Interviewer: The site on this target, a DUF2190 family protein from Sphingomonadales, mixes exposed strand backbone and hydrophobic side chains with charges of both signs. A binder has to cover the greasy parts while compensating polar groups for the water they lose.

The target sequence is: MAYQNGYTQFQPDGFPGMLGNMENWNGLTRTATATIAFGAPAQRSGDKQCAPLVTGGEFIGIAIGHHVITSTNGDSYGQYDNVPLADEAGKIGGLADAAISVGAALNWNTASGRYTTASVSGTVIAVPGAEADTAAAAAGSFFWVRLRRTPS

The starting 77-residue minibinder is: SHPMYYDPKYKTAELNTLVRDKRTGEEEYRIKQFNAESSERDLRRQFRYLRRRGYEILDPEREIIQDFRDFLRRARQ

Modelled complex:
Amino acid sequence: MAYQNGYTQFQPDGFPGMLGNMENWNGLTRTATATIAFGAPAQRSGDKQCAPLVTGGEFIGIAIGHHVITSTNGDSYGQYDNVPLADEAGKIGGLADAAISVGAALNWNTASGRYTTASVSGTVIAVPGAEADTAAAAAGSFFWVRLRRTPS
Amino acid sequence: SHPMYYDPKYKTAELNTLVRDKRTGEEEYRIKQFNAESSERDLRRQFRYLRRRGYEILDPEREIIQDFRDFLRRARQ
């Protein structure tokens, strides 16, 4: 989009949970039991339900961002929303908690709501199969997450 | 009232397909999105993908194909 904010030719890179390759992804739909931010990893939470991923949770996918929901919860799904979760994707949008190199394995910092290469400890939890598809320059930078589904 | 939702603003279809994992018996909804550049071949590829992953498709595929054709007609106007 060449004309937004009225005056700049630079565009935002994308938004958390954005699908960067519509042909290289697949997912499932589950009902949220609590608020799940766009681009955040989710865990299984009972039959056909999901919740934000926390320590000890069973990761099932990353929440895909939706423009349709913005008026109700901003950049998140609320309790009882049907949440589209990607369980494999070539490119899904995320925010970095610090600088990240291409190909780095990713974890999730529950305190900041961002992806990190820091080791699992404290608020940092594993996101199995997630790696950086592109680099991130600094904390708060948008980048593309690659999510590979492992065989069950 | 059916597994396919059409978004006229973006001219996209969202398919939520009820499947059963043949290994565990667990049922879930698998989601895929399509746009005006998609074809019936892309829909059939999704069905093939789900079966390759060990899922049994529980929704009526015939009705999904019909809804998909209607979506393409509307999206390409």

How are its mutants judged?

Designer: Every effect rests on how a structure prediction model rates the interface, so structures and outcomes alike are computed, not measured. Each mutant is compared with the template, the best design so far, from which it is made.

Interviewer: In binder strand 3, K32 lies against target W25 and hydrogen-bonds to its backbone. Can I order K32I without worrying about losing binding?

Designer: No, predicted binding drops sharply, and the mutant has no reliable placement. Isoleucine's side chain cannot donate that hydrogen bond, which may be why.

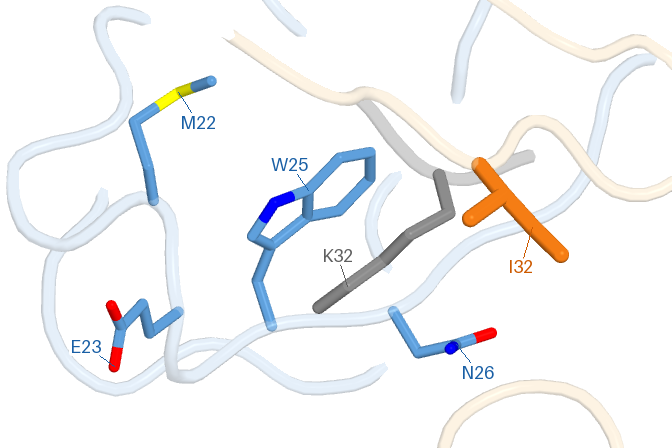
K32I overlaid on the template's pose, with the old side chain gray, the new one orange, and target M22, E23, W25 and N26 blue. Each close-up shows one of several predicted models, with close polar atoms joined by dashes; the text goes by what most predictions agree on, which may be fewer bonds.

Interviewer: Next door, binder Q33 rests on target M22 and W25. Claim: Q33E and the template bind about equally. True or false?

Designer: True, as predicted, so the template stays. Glutamate keeps both contacts, probably because it is shaped like glutamine, and binder Y49 gains packing against target E88.

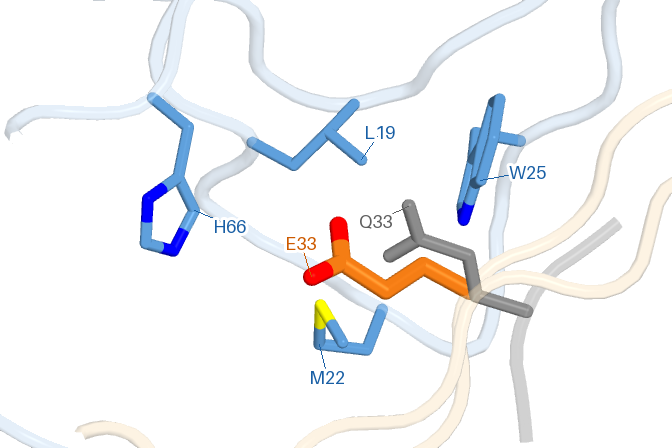
Q33E beside target L19, M22, W25 and H66.

Interviewer: Binder loop residue Y10 touches target H67, while R53 in helix 1 forms salt bridges with target D87 and E88 and lies against R149. Is Y10H/R53D harmful or helpful?

Designer: Very harmful in the prediction, with no dependable pose. Aspartate could be repelled by the two acids, but neither replacement is tested alone.

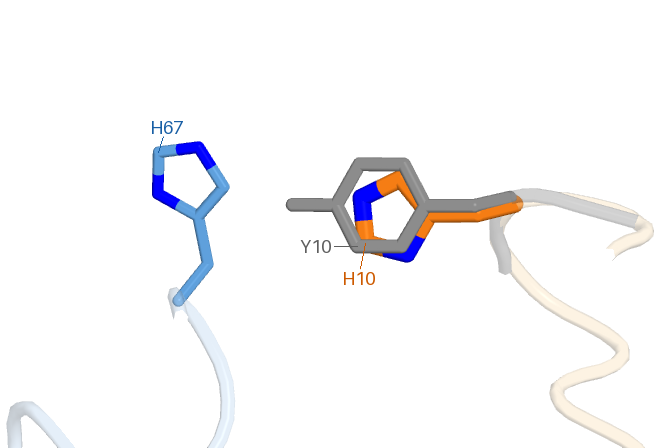
Y10H overlaid on the template's pose near target H67.

Interviewer: E26, in binder strand 3, pairs with the target's R30 and R44, and Q46 in helix 1 hydrogen-bonds to target N26. Could you check whether E26D/Q46S makes a stronger partner?

Designer: A far weaker one is predicted, and its position is uncertain. Both side chains shorten, so either may fall short of its partners.

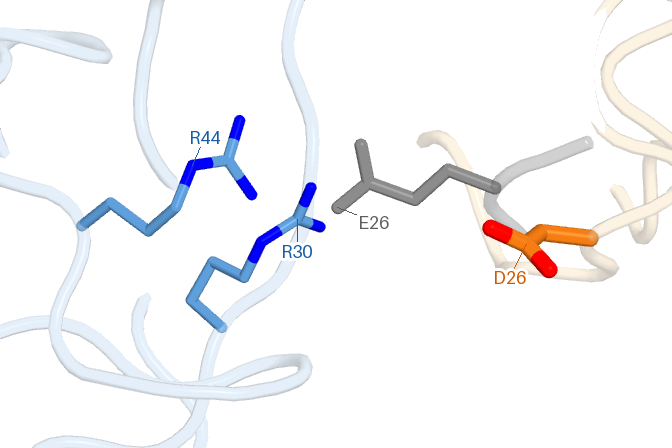
E26D with target R30 and R44.

Interviewer: Would K32E, reversing the binder's charge beside target W25, help or hurt?

Designer: It is expected to hurt badly, and no clear complex emerges. Glutamate cannot donate lysine's hydrogen bond either, and nearby target E23 might repel it.

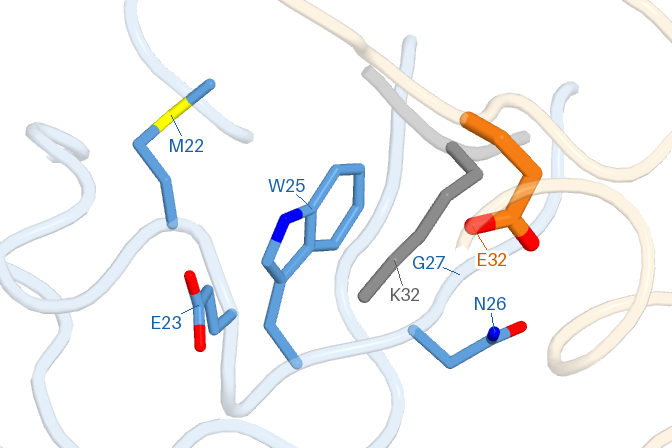
K32E overlaid on the template's pose near target E23, W25 and N26.

Interviewer: The binder's own R30, in strand 3, hydrogen-bonds to target N26 and the G27 backbone, lies over G27 and L28, and forms a salt bridge with D87, though near the positive R149. Can I safely order R30N?

Designer: No, modelled binding falls steeply, leaving no trustworthy pose. Asparagine is neutral and probably too short to span those partners.

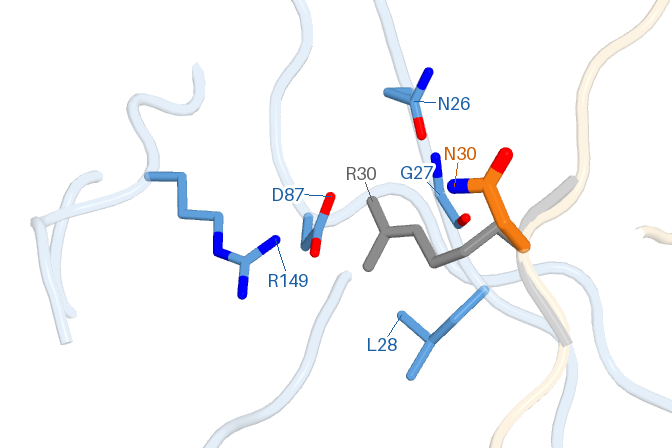
R30N overlaid on the template's pose near target N26, G27, L28, D87 and R149.

Interviewer: R23L/R30M changes that same arginine, plus binder loop residue R23, which only grazes target S152. True or false: it binds about as well as the template?

Designer: False; it is predicted to bind far worse, with no settled placement. Methionine offers length without arginine's polar bonds, a plausible cause, although R23L may contribute.

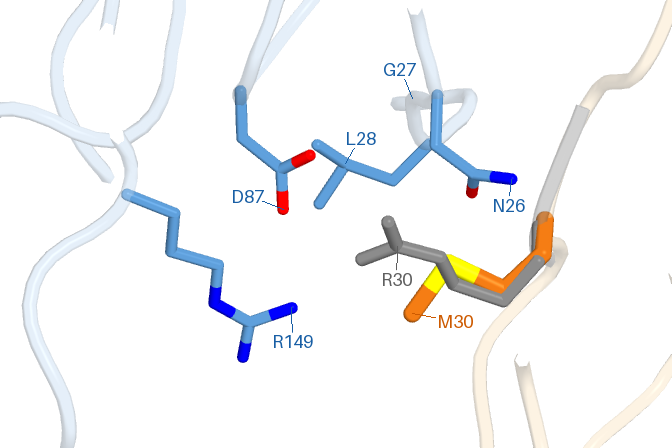
R30M overlaid on the template's pose near target N26, G27, L28, D87 and R149.

Interviewer: Back at the binder lysine that meets target W25, is K32L harmful or helpful?

Designer: Severely harmful, by prediction, and the pose is unresolved. Leucine could in principle cover a tryptophan, so greasy contact seems insufficient. Isoleucine, glutamate and leucine all lack lysine's positive, hydrogen-bonding tip.

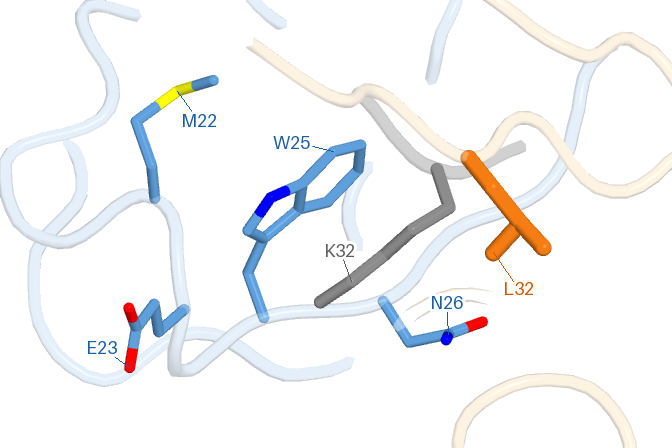
K32L overlaid on the template's pose near target M22, E23, W25 and N26.

Interviewer: In binder helix 1, Y49 leans on target N26 and hydrogen-bonds to E88. Could you check whether Y49M gives the target a stronger partner?

Designer: The computed partner is much weaker and cannot be placed reliably. Methionine has neither the flat ring nor the hydroxyl, and either loss could matter.

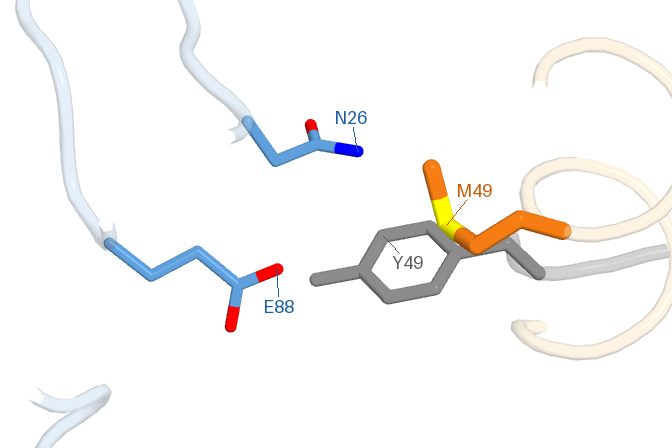
Y49M with target N26 and E88.

Interviewer: Binder I31, in strand 3, pairs its backbone with target G27 and nestles among W25, G27, L28 and P84. Would I31W help or hurt?

Designer: Hurt, heavily, according to the model, which finds no convincing arrangement. The bulky indole probably crowds this spot and disturbs the strand pairing.

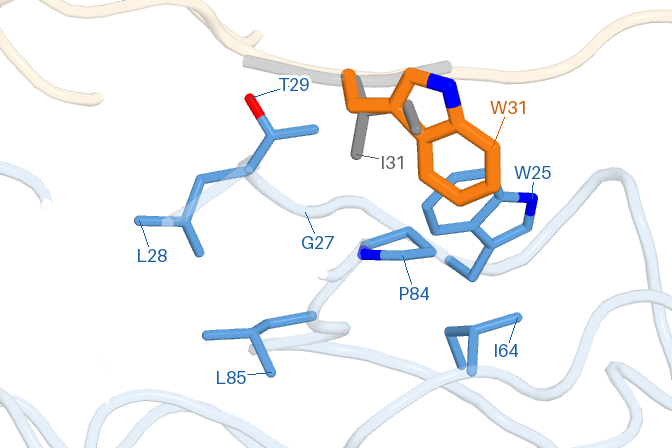
I31W among target W25, G27, L28, I64, P84 and L85.

Interviewer: T12, in binder strand 2, has no consistent contact with the target. Can I order T12F without risking binding?

Designer: Yes, binding is predicted to improve, and this becomes the template. F12 reaches target I69, while binder Y10 picks up V68. The ring likely buries hydrophobic loop surface that threonine leaves uncovered.

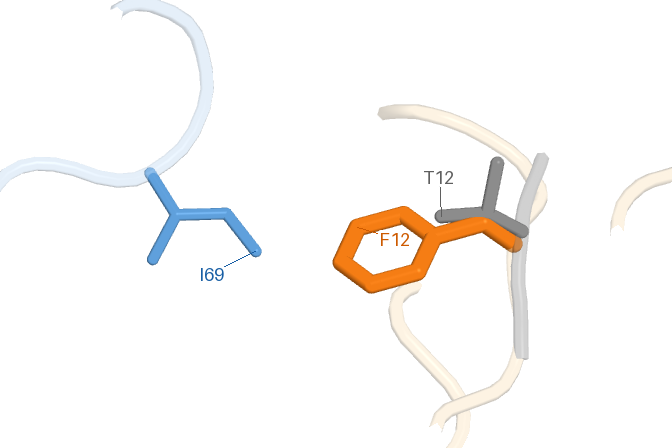
T12F beside target I69.

Interviewer: I31V trims the binder residue sitting among target W25, G27, L28 and P84. Claim: it binds about as well as the new template. True or false?

Designer: False; predicted binding is better, so V31 joins F12 in the template. Valine keeps the same packing partners and backbone bond, while binder R53 loses its salt bridge to target D87. The contacts don't explain the gain, though a smaller side chain may fit more easily.

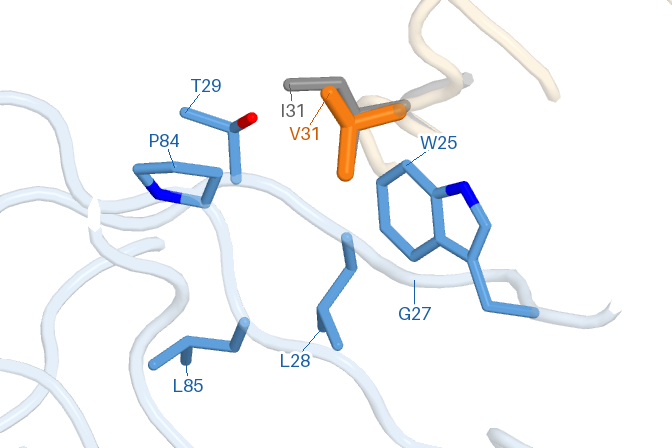
I31V among target W25, G27, L28, T29, P84 and L85.

Interviewer: V31Q/Q46R alters that packed valine and the binder glutamine bonded to target N26. Harmful or helpful?

Designer: Strongly harmful in the model, with no credible pose. Glutamine brings a polar amide into a largely hydrophobic spot, and arginine may fit poorly by N26. Their effects can't be separated.

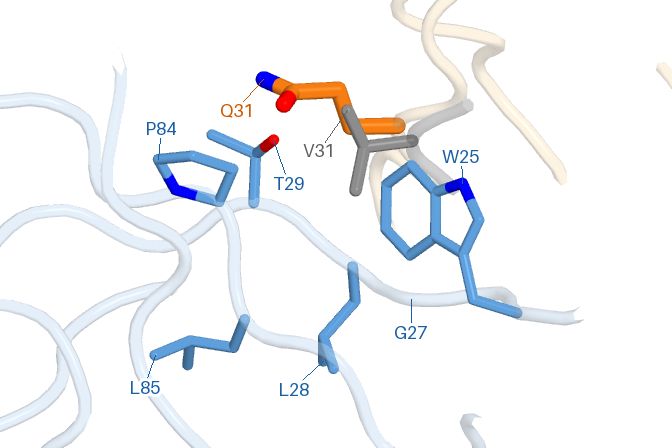
V31Q overlaid on the template's pose near target W25, G27, L28 and P84.

Interviewer: Binder Y49 now touches target N26 and E88, while binder R53 pairs with E88 and lies against R149. Could you check whether Y49D/R53Y makes a stronger partner?

Designer: A much weaker one is expected, with its placement in doubt. Together the replacements add an acid and remove a positive charge near E88, which plausibly turns attraction into repulsion.

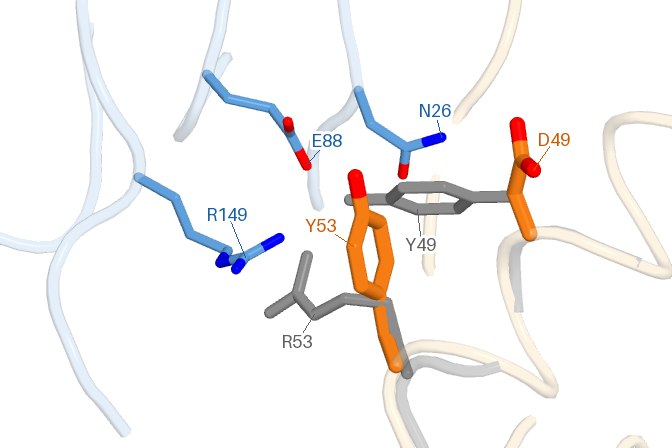
Y49D/R53Y with target N26, E88 and R149.

Interviewer: Binder Y10 contacts target H67, and binder R30 still bonds to target N26, G27 and D87. Would Y10T/R30Y help or hurt?

Designer: It is predicted to hurt greatly, and no firm pose results. Tyrosine cannot reproduce arginine's salt bridge, and threonine offers the target loop less surface, so both are suspects.

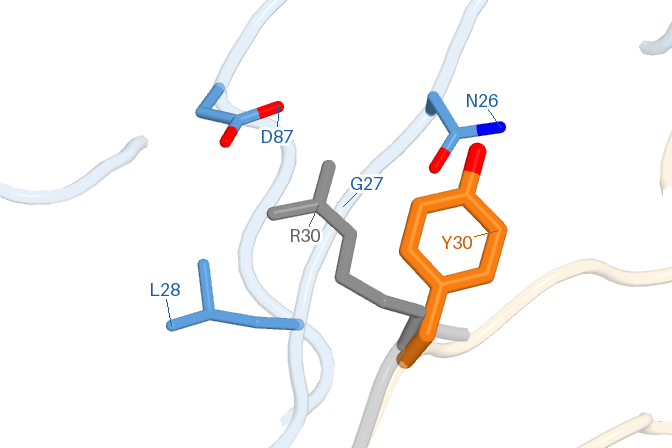
R30Y overlaid on the template's pose near target N26, G27, L28 and D87.

Interviewer: R30L/R53D replaces the binder arginines paired with target D87 and E88. Can I order it without losing binding?

Designer: No, expect a large drop; the model cannot settle on a complex. Both acids would lose their partners and face an added negative charge, a likely combined cause.

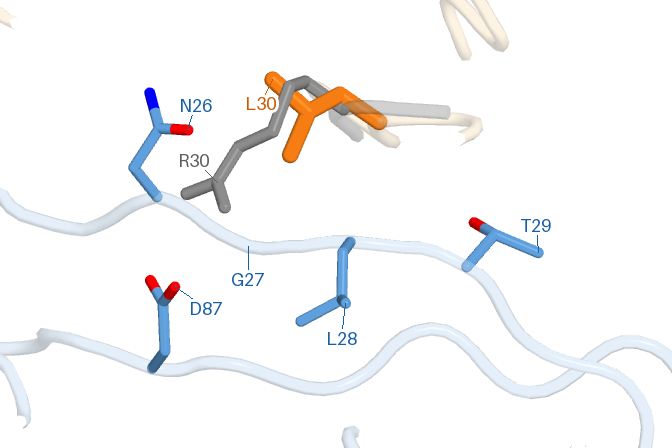
R30L overlaid on the template's pose near target N26, G27, L28 and D87.

Interviewer: In this template, binder Q33 touches only target W25, and binder R53 pairs with target E88 beside R149. Claim: Q33L/R53K leaves binding about equal. True or false?

Designer: False; the mutant is predicted to bind better, and both replacements enter the template. L33 covers target M22 as well as W25, whereas K53 just brushes E88 and R149. Leucine may suit that hydrophobic patch, or lysine may ease repulsion from R149, but neither can be credited alone.

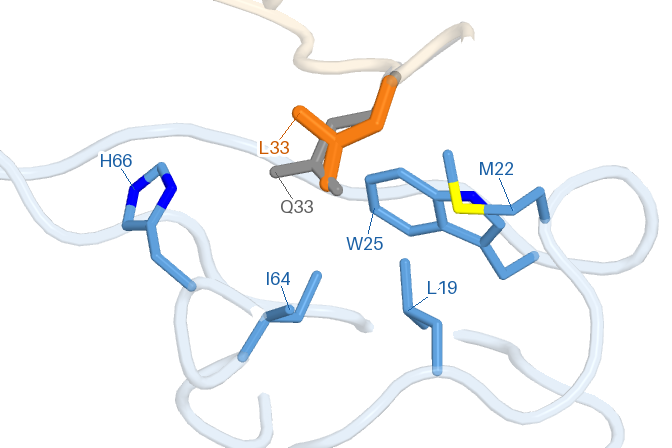
Q33L beside target L19, M22, W25, I64 and H66.

Interviewer: Binder Y49 still rests against target N26 and E88, hydrogen-bonding to the latter. Is Y49H harmful or helpful?

Designer: Harmful to predicted binding, so the template keeps tyrosine. H49 hydrogen-bonds to N26 but loses the packing and the bond to E88. The smaller ring probably cannot serve both residues.

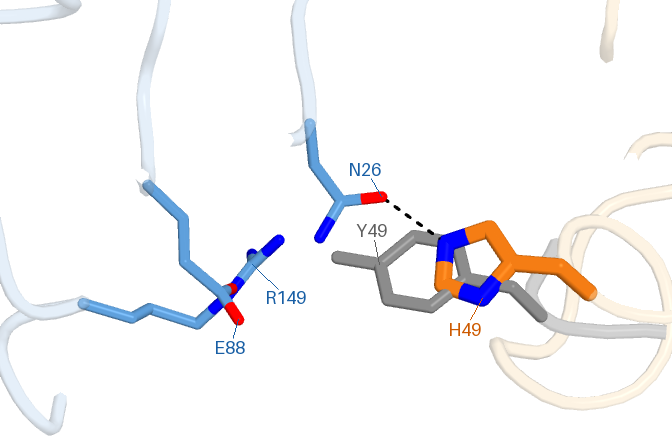
Y49H with target N26, E88 and R149.

Interviewer: Which design comes out best overall?

Designer: The one carrying T12F/I31V/Q33L/R53K. Its predicted binding is far better than the starting design's, and its interface is modelled with confidence.

Its sequence is: SHPMYYDPKYKFAELNTLVRDKRTGEEEYRVKLFNAESSERDLRRQFRYLRRKGYEILDPEREIIQDFRDFLRRARQ

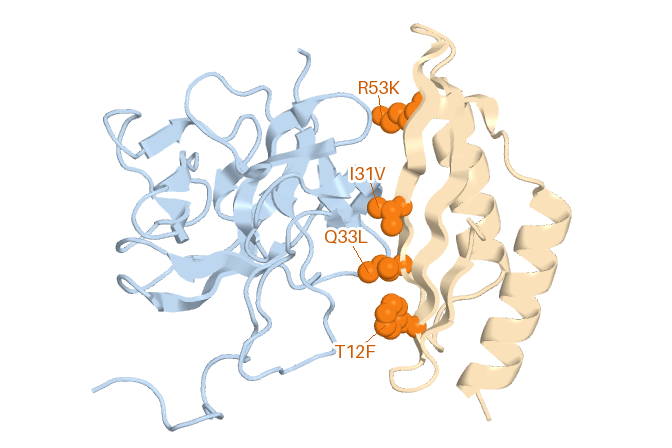
The whole final complex, with the target pale blue, the binder pale orange, and the side chains changed by T12F/I31V/Q33L/R53K as orange spheres.

Interviewer: What does this target want from a binder?

Designer: The predictions favor a paired strand at the centre, with the backbones of binder Y29 and V31 bonded to target T29 and G27. Position 31 does best with a small, branched hydrophobic side chain. On either side, they favor long, positive hydrogen-bond donors: binder R30 for target N26, G27 and D87, and binder K32 for the backbone of target E23 and W25.

Further out, they favor phenylalanine at binder position 12, which first meets target I69 but lies against H66 in the final model, and tyrosine at 49, spanning target N26 and E88. Leucine at 33, over target M22 and W25, is supported only together with lysine at 53. The best design also keeps binder E26 paired with the target's R30 and R44, Q46 bonded to target N26, and Y10 against target V68, though none of these is tested singly.

They argue against replacing K32 with a hydrophobic or acidic residue, giving up arginine at 30, putting a bulky ring at 31, or trading Y49 for methionine or histidine. Acids at binder positions 49 and 53, near target D87 and E88, also look unfavorable, although that evidence comes only from paired replacements.